The target is a DUF5071 domain-containing protein from Treponema.

Target sequence: MSKLQDLSWDKDRKLQEEAITYFSNAENFDFNILIKNAPKKLMANLVEIIANKKVDEQYKSIDGLLYLLQDLSWPGSEKAISLLKTFPKEILLPPLENTLKEASKENDDIWLGNLKMLIKYHSFTKDDFKNIDLIQVLEKAAW

Starting nanobody, numbered sequentially along the chain: EVQLVESGGGLVQAGGSLRLSCVASGIDFSKSALAWYRQPPGNERDWVATIVSTSTLYADSVKGRFTVSRDNAKNTLYLQMNSLEPEDTATYYCWDEFNEIWGQGTLVTVSS

All structures and outcomes here are computed predictions, with no experimental confirmation.

## Variant 1

How does the starting design respond to p.Ser55His + p.Glu100Asp, in CDR2 and CDR3?

Result: The variant ranks better and becomes the reference. Ser55 lay against target Phe29 and hydrogen-bonded to the backbone of target Asn28 and Asp30. His55 still meets Phe29, adds ring contact and a hydrogen bond with target Tyr22, and bonds to the backbone of target Glu27 and Asn28. The shorter Asp100 gives up the salt bridge to target Lys41. Nearby, binder Ser53 gains contacts while Leu57 and Glu97 lose some. Histidine's polar ring plausibly suits this aromatic patch, though neither substitution is tested alone.

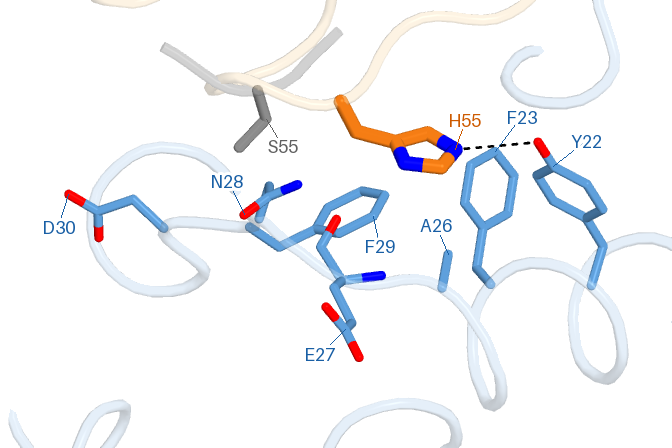
Binder p.Ser55His beside target Tyr22, Glu27, Asn28 and Phe29, with the old side chain gray, the new one orange and target residues blue. Here and below, any dashes link polar atoms that lie close in one sampled model; a bond that most other predictions lack is treated as absent in the text.

## Variant 2

What does p.Glu97His do in CDR3?

Result: Predicted affinity is far lower. Glu97 hydrogen-bonds to target Ser2 and Gln5, whereas the histidine variant cannot be placed reliably on the target. A ring probably cannot reproduce the reach and geometry of the carboxylate.

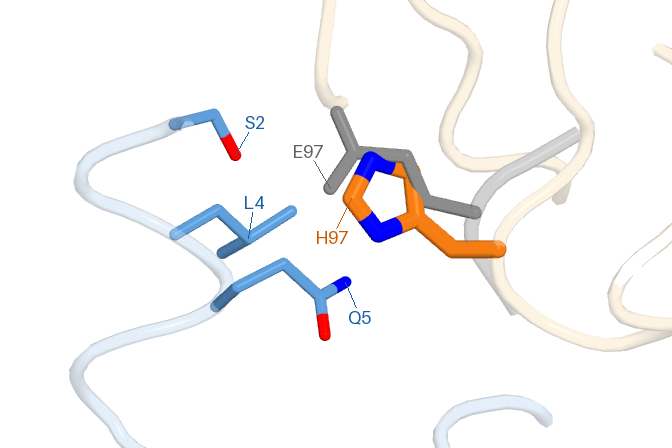
Binder p.Glu97His near target Ser2, Leu4 and Gln5, overlaid on the reference pose.

## Variant 3

What follows from p.Ser30Pro + p.Thr54Ser, in CDR1 and CDR2?

Result: This pair ranks worse and is dropped. Ser30 grazed target Ile33, while Pro30 makes no consistent contact. Ser54 keeps the backbone-to-backbone hydrogen bond with target Asn28 but loses threonine's additional bond to that backbone. Proline may also constrain CDR1, and the two effects cannot be separated.

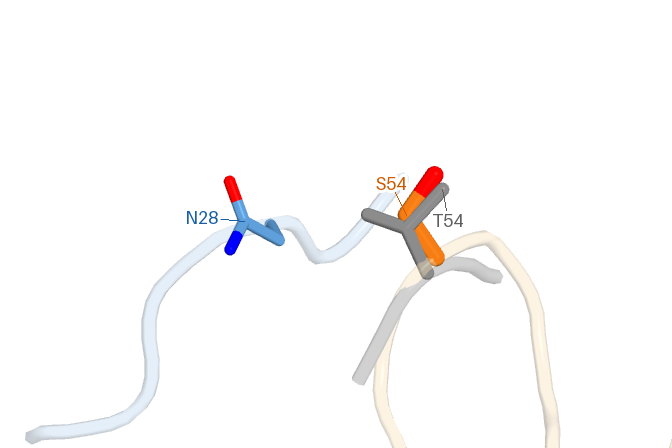
Binder p.Thr54Ser next to target Asn28.

## Variant 4

How does p.Phe98Pro in CDR3 fare?

Result: It is expected to be a much weaker binder. Phe98 rests against target Leu34, Asn37, Ala38 and Pro39, and with proline there the binding mode becomes uncertain. Proline likely covers too little of this largely nonpolar patch and may bend the loop.

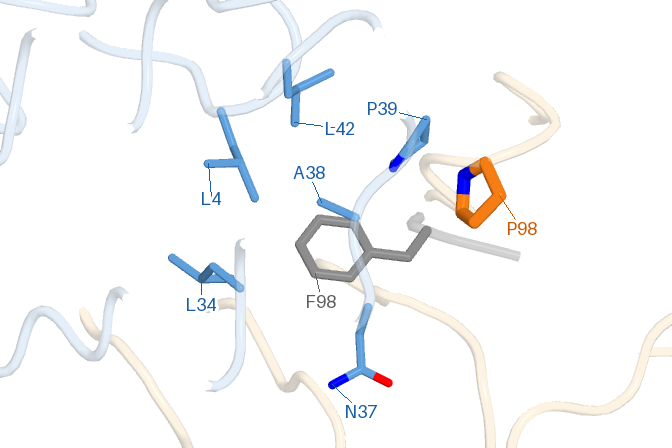
Binder p.Phe98Pro among target Leu34, Asn37, Ala38 and Pro39.

## Variant 5

What happens with p.Val52Leu + p.Phe98Thr, in CDR2 and CDR3?

Result: The variant ranks far worse, with no dependable docked structure. In the reference, Val52 nestles among target Leu4, Phe29 and Leu34. Leucine could crowd that space, while threonine removes the aromatic ring at binder position 98. Either might be responsible.

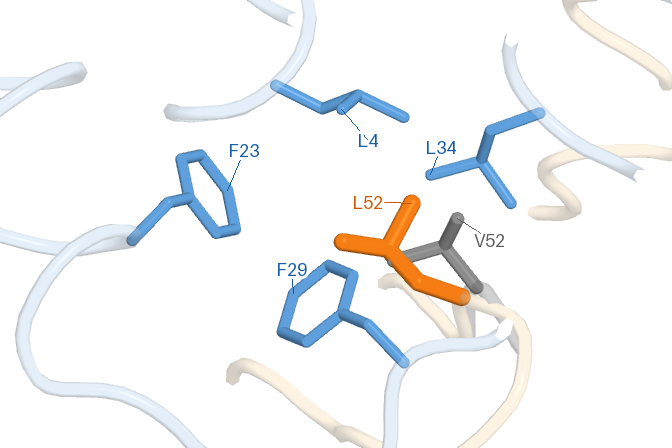
Binder p.Val52Leu near target Leu4, Phe29 and Leu34, overlaid on the reference pose.

## Variant 6

Where does p.His55Glu + p.Phe98Tyr leave the design?

Result: Predicted affinity is much lower, and the complex is poorly defined. Glutamate replaces the ring facing target Tyr22 and Phe29 with a negative charge near target Glu27. Tyrosine keeps a ring at binder position 98 but brings a hydroxyl to a mostly nonpolar site. Both are plausible costs, and neither is isolated.

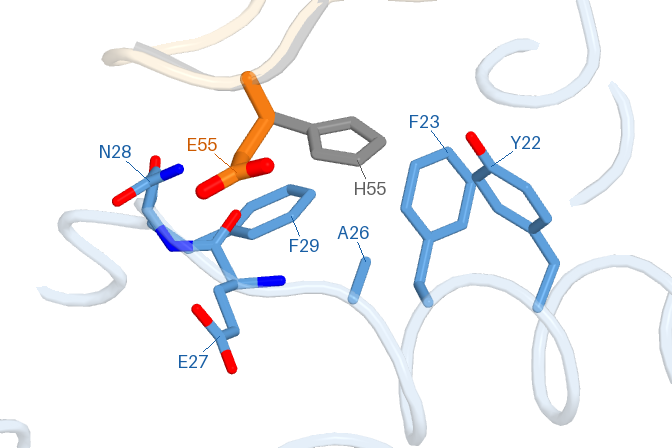
Binder p.His55Glu near target Tyr22, Glu27 and Phe29, overlaid on the reference pose.

## Variant 7

What is the effect of p.Leu57Ile in CDR2?

Result: It ranks better and is the new reference. Like leucine, Ile57 lies against target Tyr22 and Phe23, and binder Thr50 now hydrogen-bonds to target Ser2. Branching closer to the backbone may fit these rings better or steady the strand, but the largely unchanged contacts leave the reason open.

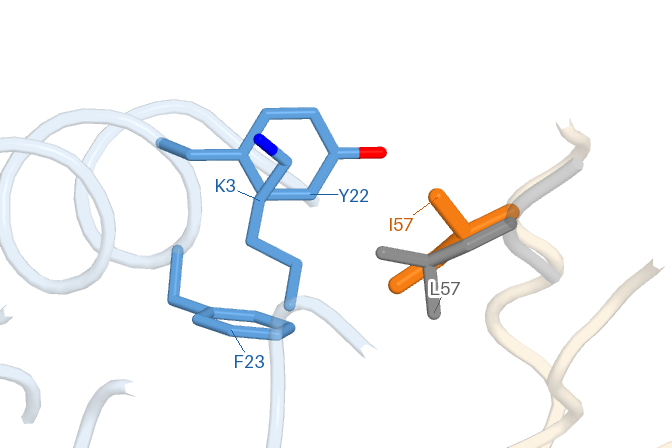
Binder p.Leu57Ile beside target Tyr22 and Phe23.

## Variant 8

What comes of p.Ser30Gly in CDR1 with p.Thr50Ser + p.Thr54Leu in CDR2?

Result: Predicted affinity is higher, so all three substitutions enter the reference. Gly30 brushes target Ile33 as serine did. Ser50 loses the hydrogen bond to target Ser2, and Leu54 keeps only the backbone-to-backbone bond with target Asn28. Meanwhile, binder Phe98 extends its contact to target Leu42.

A subtle repositioning may explain the gain, but no single substitution can be credited. Since Leu54 also lacks threonine's extra bond, that loss is an incomplete explanation for variant 3.

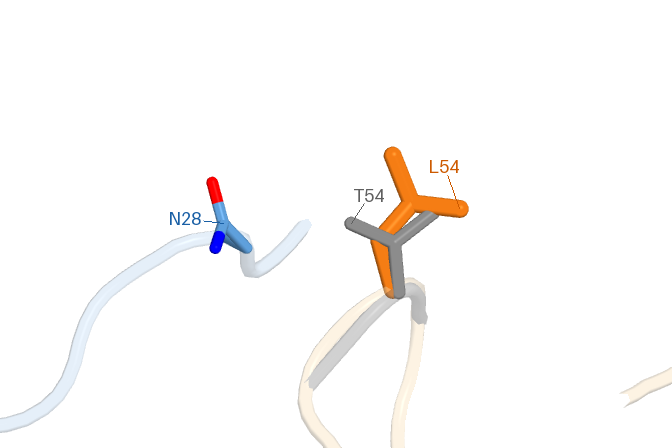
Binder p.Thr54Leu next to target Asn28.

## Variant 9

How does p.His55Ser + p.Phe98Thr compare with the reference?

Result: It ranks far worse, and its placement is unreliable. Restoring serine removes the ring that now touches target Tyr22, Ala26 and Phe29. Threonine removes the ring spanning the target patch from Leu34 to Leu42. The starting design docked with Ser55, which makes Thr98 the likelier cause.

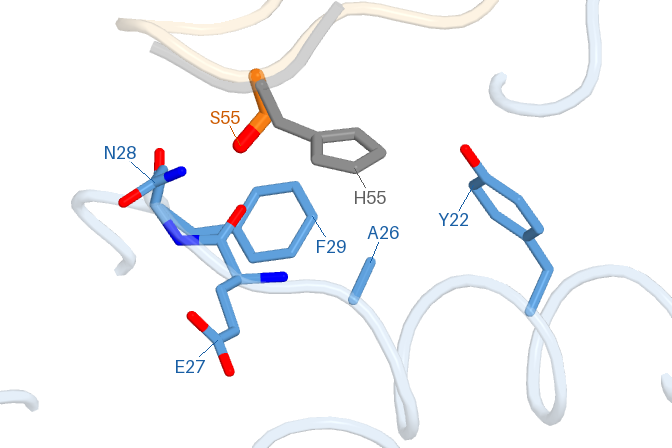
Binder p.His55Ser near target Tyr22, Ala26 and Phe29, overlaid on the reference pose.

## Variant 10

What does p.Phe98Thr do alone?

Result: A far weaker binder is predicted, again without a trustworthy pose. Small, polar threonine presumably cannot replace phenylalanine against target Leu34, Ala38, Pro39 and Leu42. This substitution could by itself account for variants 5 and 9, so they say little about Leu52 or Ser55.

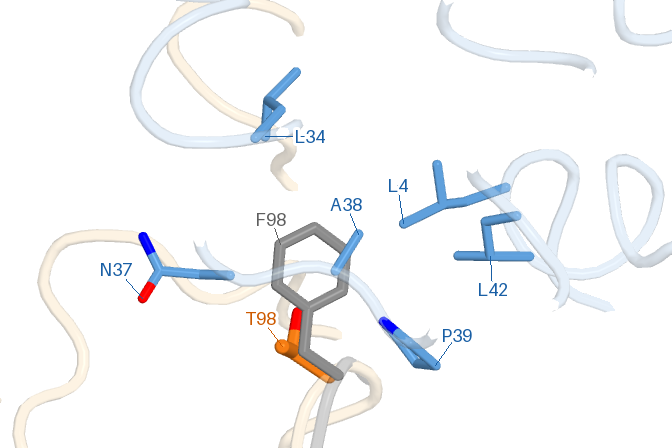
Binder p.Phe98Thr near target Leu34, Ala38, Pro39 and Leu42, overlaid on the reference pose.

## Variant 11

What changes with p.Ser53Gly in CDR2?

Result: The variant ranks worse, and Ser53 stays. Serine touches target Phe29 and hydrogen-bonds to the backbone of target Asp30. Glycine loses both interactions and only skims target Asn28. Binder Leu54 gains contact with Asn28, apparently too little to compensate, and glycine may also loosen the loop.

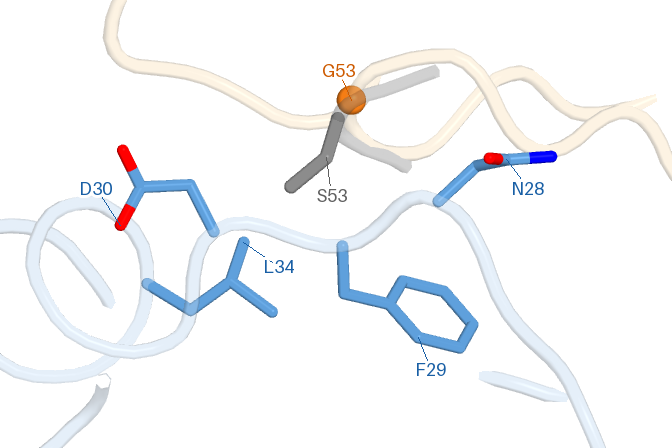
Binder p.Ser53Gly beside target Asn28, Phe29 and Asp30.

## Variant 12

How does the design respond to p.Glu97Tyr?

Result: Predicted affinity is far lower, and no clear binding mode emerges. In the current reference, Glu97 hydrogen-bonds to target Ser2 and Gln5, touches target Leu4 and also bonds to Gln5 through its own backbone. Tyrosine can form hydrogen bonds, but its bulky ring probably puts the hydroxyl in the wrong place.

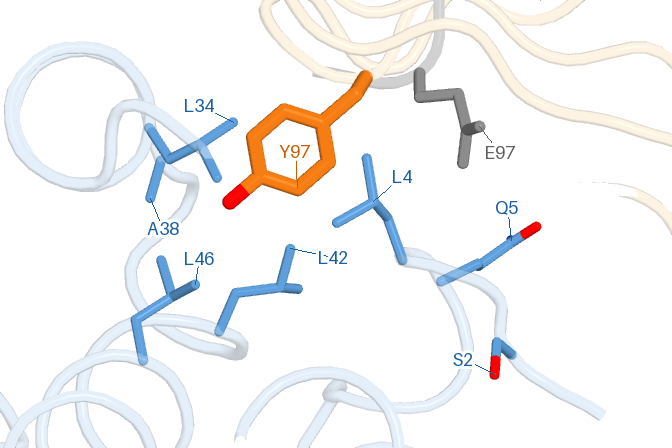
Binder p.Glu97Tyr near target Ser2, Leu4 and Gln5.

## Variant 13

What happens with p.Lys31His + p.Ser53Asn + p.Phe98Gly, one in each CDR?

Result: The combination ranks far worse and leaves the docking uncertain. It alters Lys31, which leans on target Asn37, and Ser53, which bonds to the backbone of target Asp30. It also strips the side chain from binder position 98. Given variants 4 and 10, that loss could suffice, so His31 and Asn53 cannot be judged.

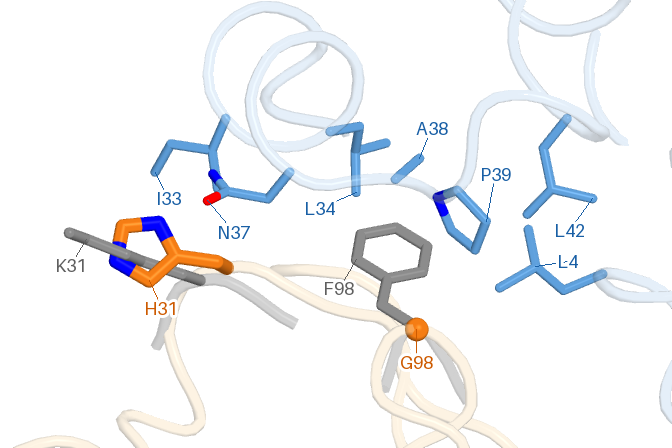
Binder p.Phe98Gly and p.Lys31His near target Leu34, Asn37, Pro39 and Leu42, overlaid on the reference pose.

## Variant 14

What is the outcome of p.Ala33Ser + p.Ser50Arg, in CDR1 and CDR2?

Result: The variant is expected to be a much weaker binder, with no well-defined complex. Binder Ala33 and Ser50 lightly touch target Leu4 and Ser2, respectively. Arginine may be too large and could be repelled by target Lys3, while serine adds polarity beside a leucine. Their contributions remain unresolved.

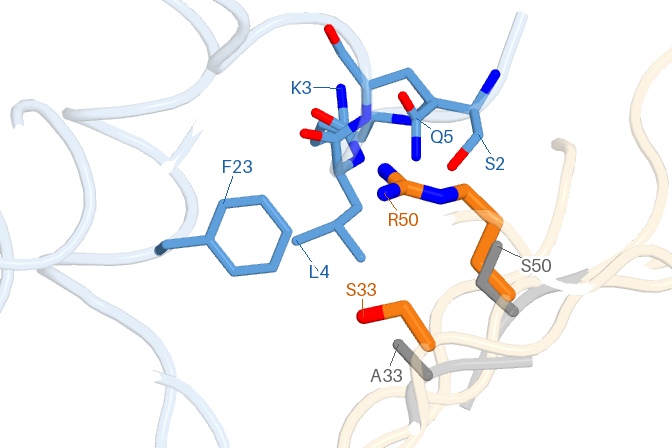
Binder p.Ser50Arg and p.Ala33Ser near target Ser2, Lys3 and Leu4, overlaid on the reference pose.

## Variant 15

How does p.Lys31Asn + p.Val52Pro fare, in CDR1 and CDR2?

Result: It ranks far worse and cannot be positioned with confidence. Asparagine shortens the side chain that meets target Asn37. Proline replaces the valine seated among target Leu4, Phe29 and Leu34, and may distort CDR2. That seems the larger disruption, though it is not tested separately.

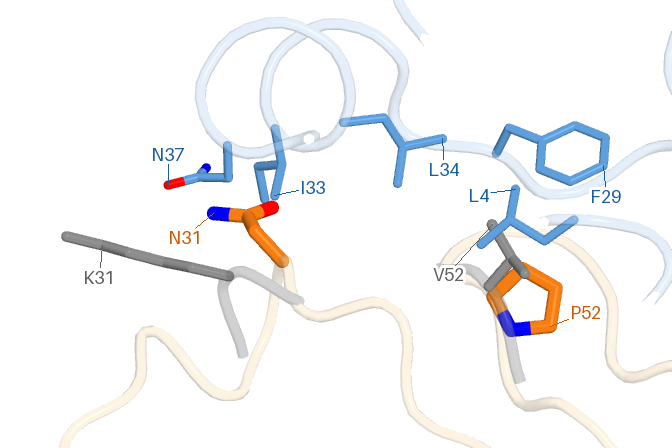
Binder p.Val52Pro and p.Lys31Asn near target Leu4, Phe29, Leu34 and Asn37, overlaid on the reference pose.

## Variant 16

What does p.Glu97Met do?

Result: Predicted affinity is much lower, and the pose is again uncertain. Methionine resembles glutamate in length and flexibility but cannot match its hydrogen bonds to target Ser2 and Gln5. Alongside histidine and tyrosine, this suggests that the carboxylate itself matters.

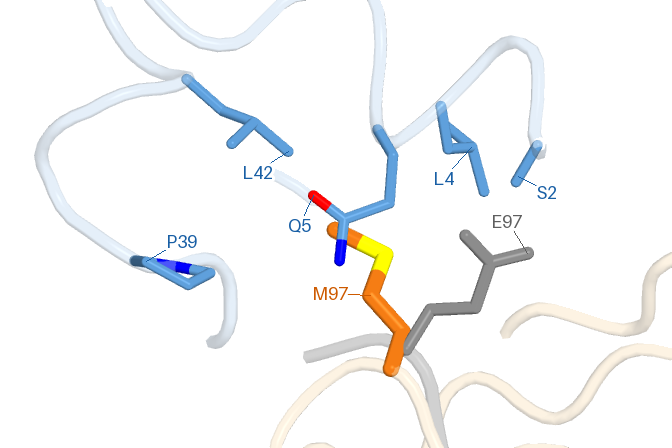
Binder p.Glu97Met near target Ser2, Leu4 and Gln5.

## What the predictions favor

The best design is variant 8, which ranks far better than the start and has a confidently predicted interface. It carries p.Ser30Gly + p.Thr50Ser + p.Thr54Leu + p.Ser55His + p.Leu57Ile + p.Glu100Asp.

Final sequence: EVQLVESGGGLVQAGGSLRLSCVASGIDFGKSALAWYRQPPGNERDWVASIVSLHTIYADSVKGRFTVSRDNAKNTLYLQMNSLEPEDTATYYCWDEFNDIWGQGTLVTVSS

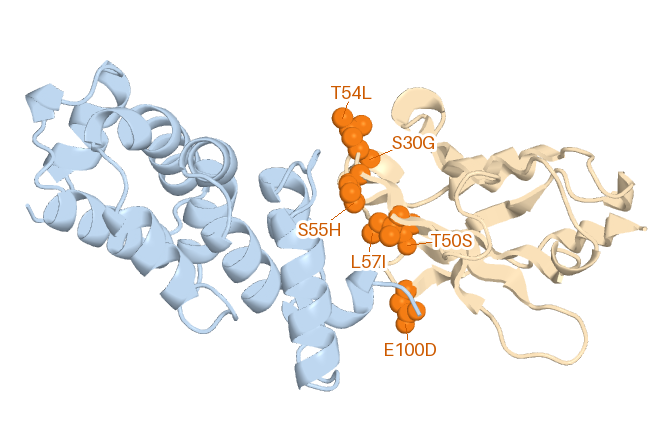
The final complex, with the target pale blue, the binder pale orange and side chains that differ from the start as orange spheres.

In CDR3, the predictions favor Glu97 for hydrogen bonds to target Ser2 and Gln5, and Phe98 to cover target Leu34, Asn37, Ala38, Pro39 and Leu42. Every variant that changes either ranks far worse. The salt bridge from binder position 100 appears dispensable.

In CDR2, they favor a small hydrogen-bonding Ser53 by target Asp30, and nonpolar Ile57 against target Tyr22 and Phe23. With less direct evidence, they favor compact, nonpolar Val52 among target Leu4, Phe29 and Leu34, and a polar ring, His55, against target Tyr22 and Phe29. Position 54 bonds to target Asn28 through its backbone with every side chain tried. Binder Lys31, Tyr37, Trp47 and Trp95 add contacts, although none is varied alone.

The predictions argue most clearly against losing the carboxylate at binder position 97, the ring at 98 or the side chain at 53. Proline at 30 or 52, arginine at 50 and glutamate at 55 also warrant caution, but each appears only alongside another substitution.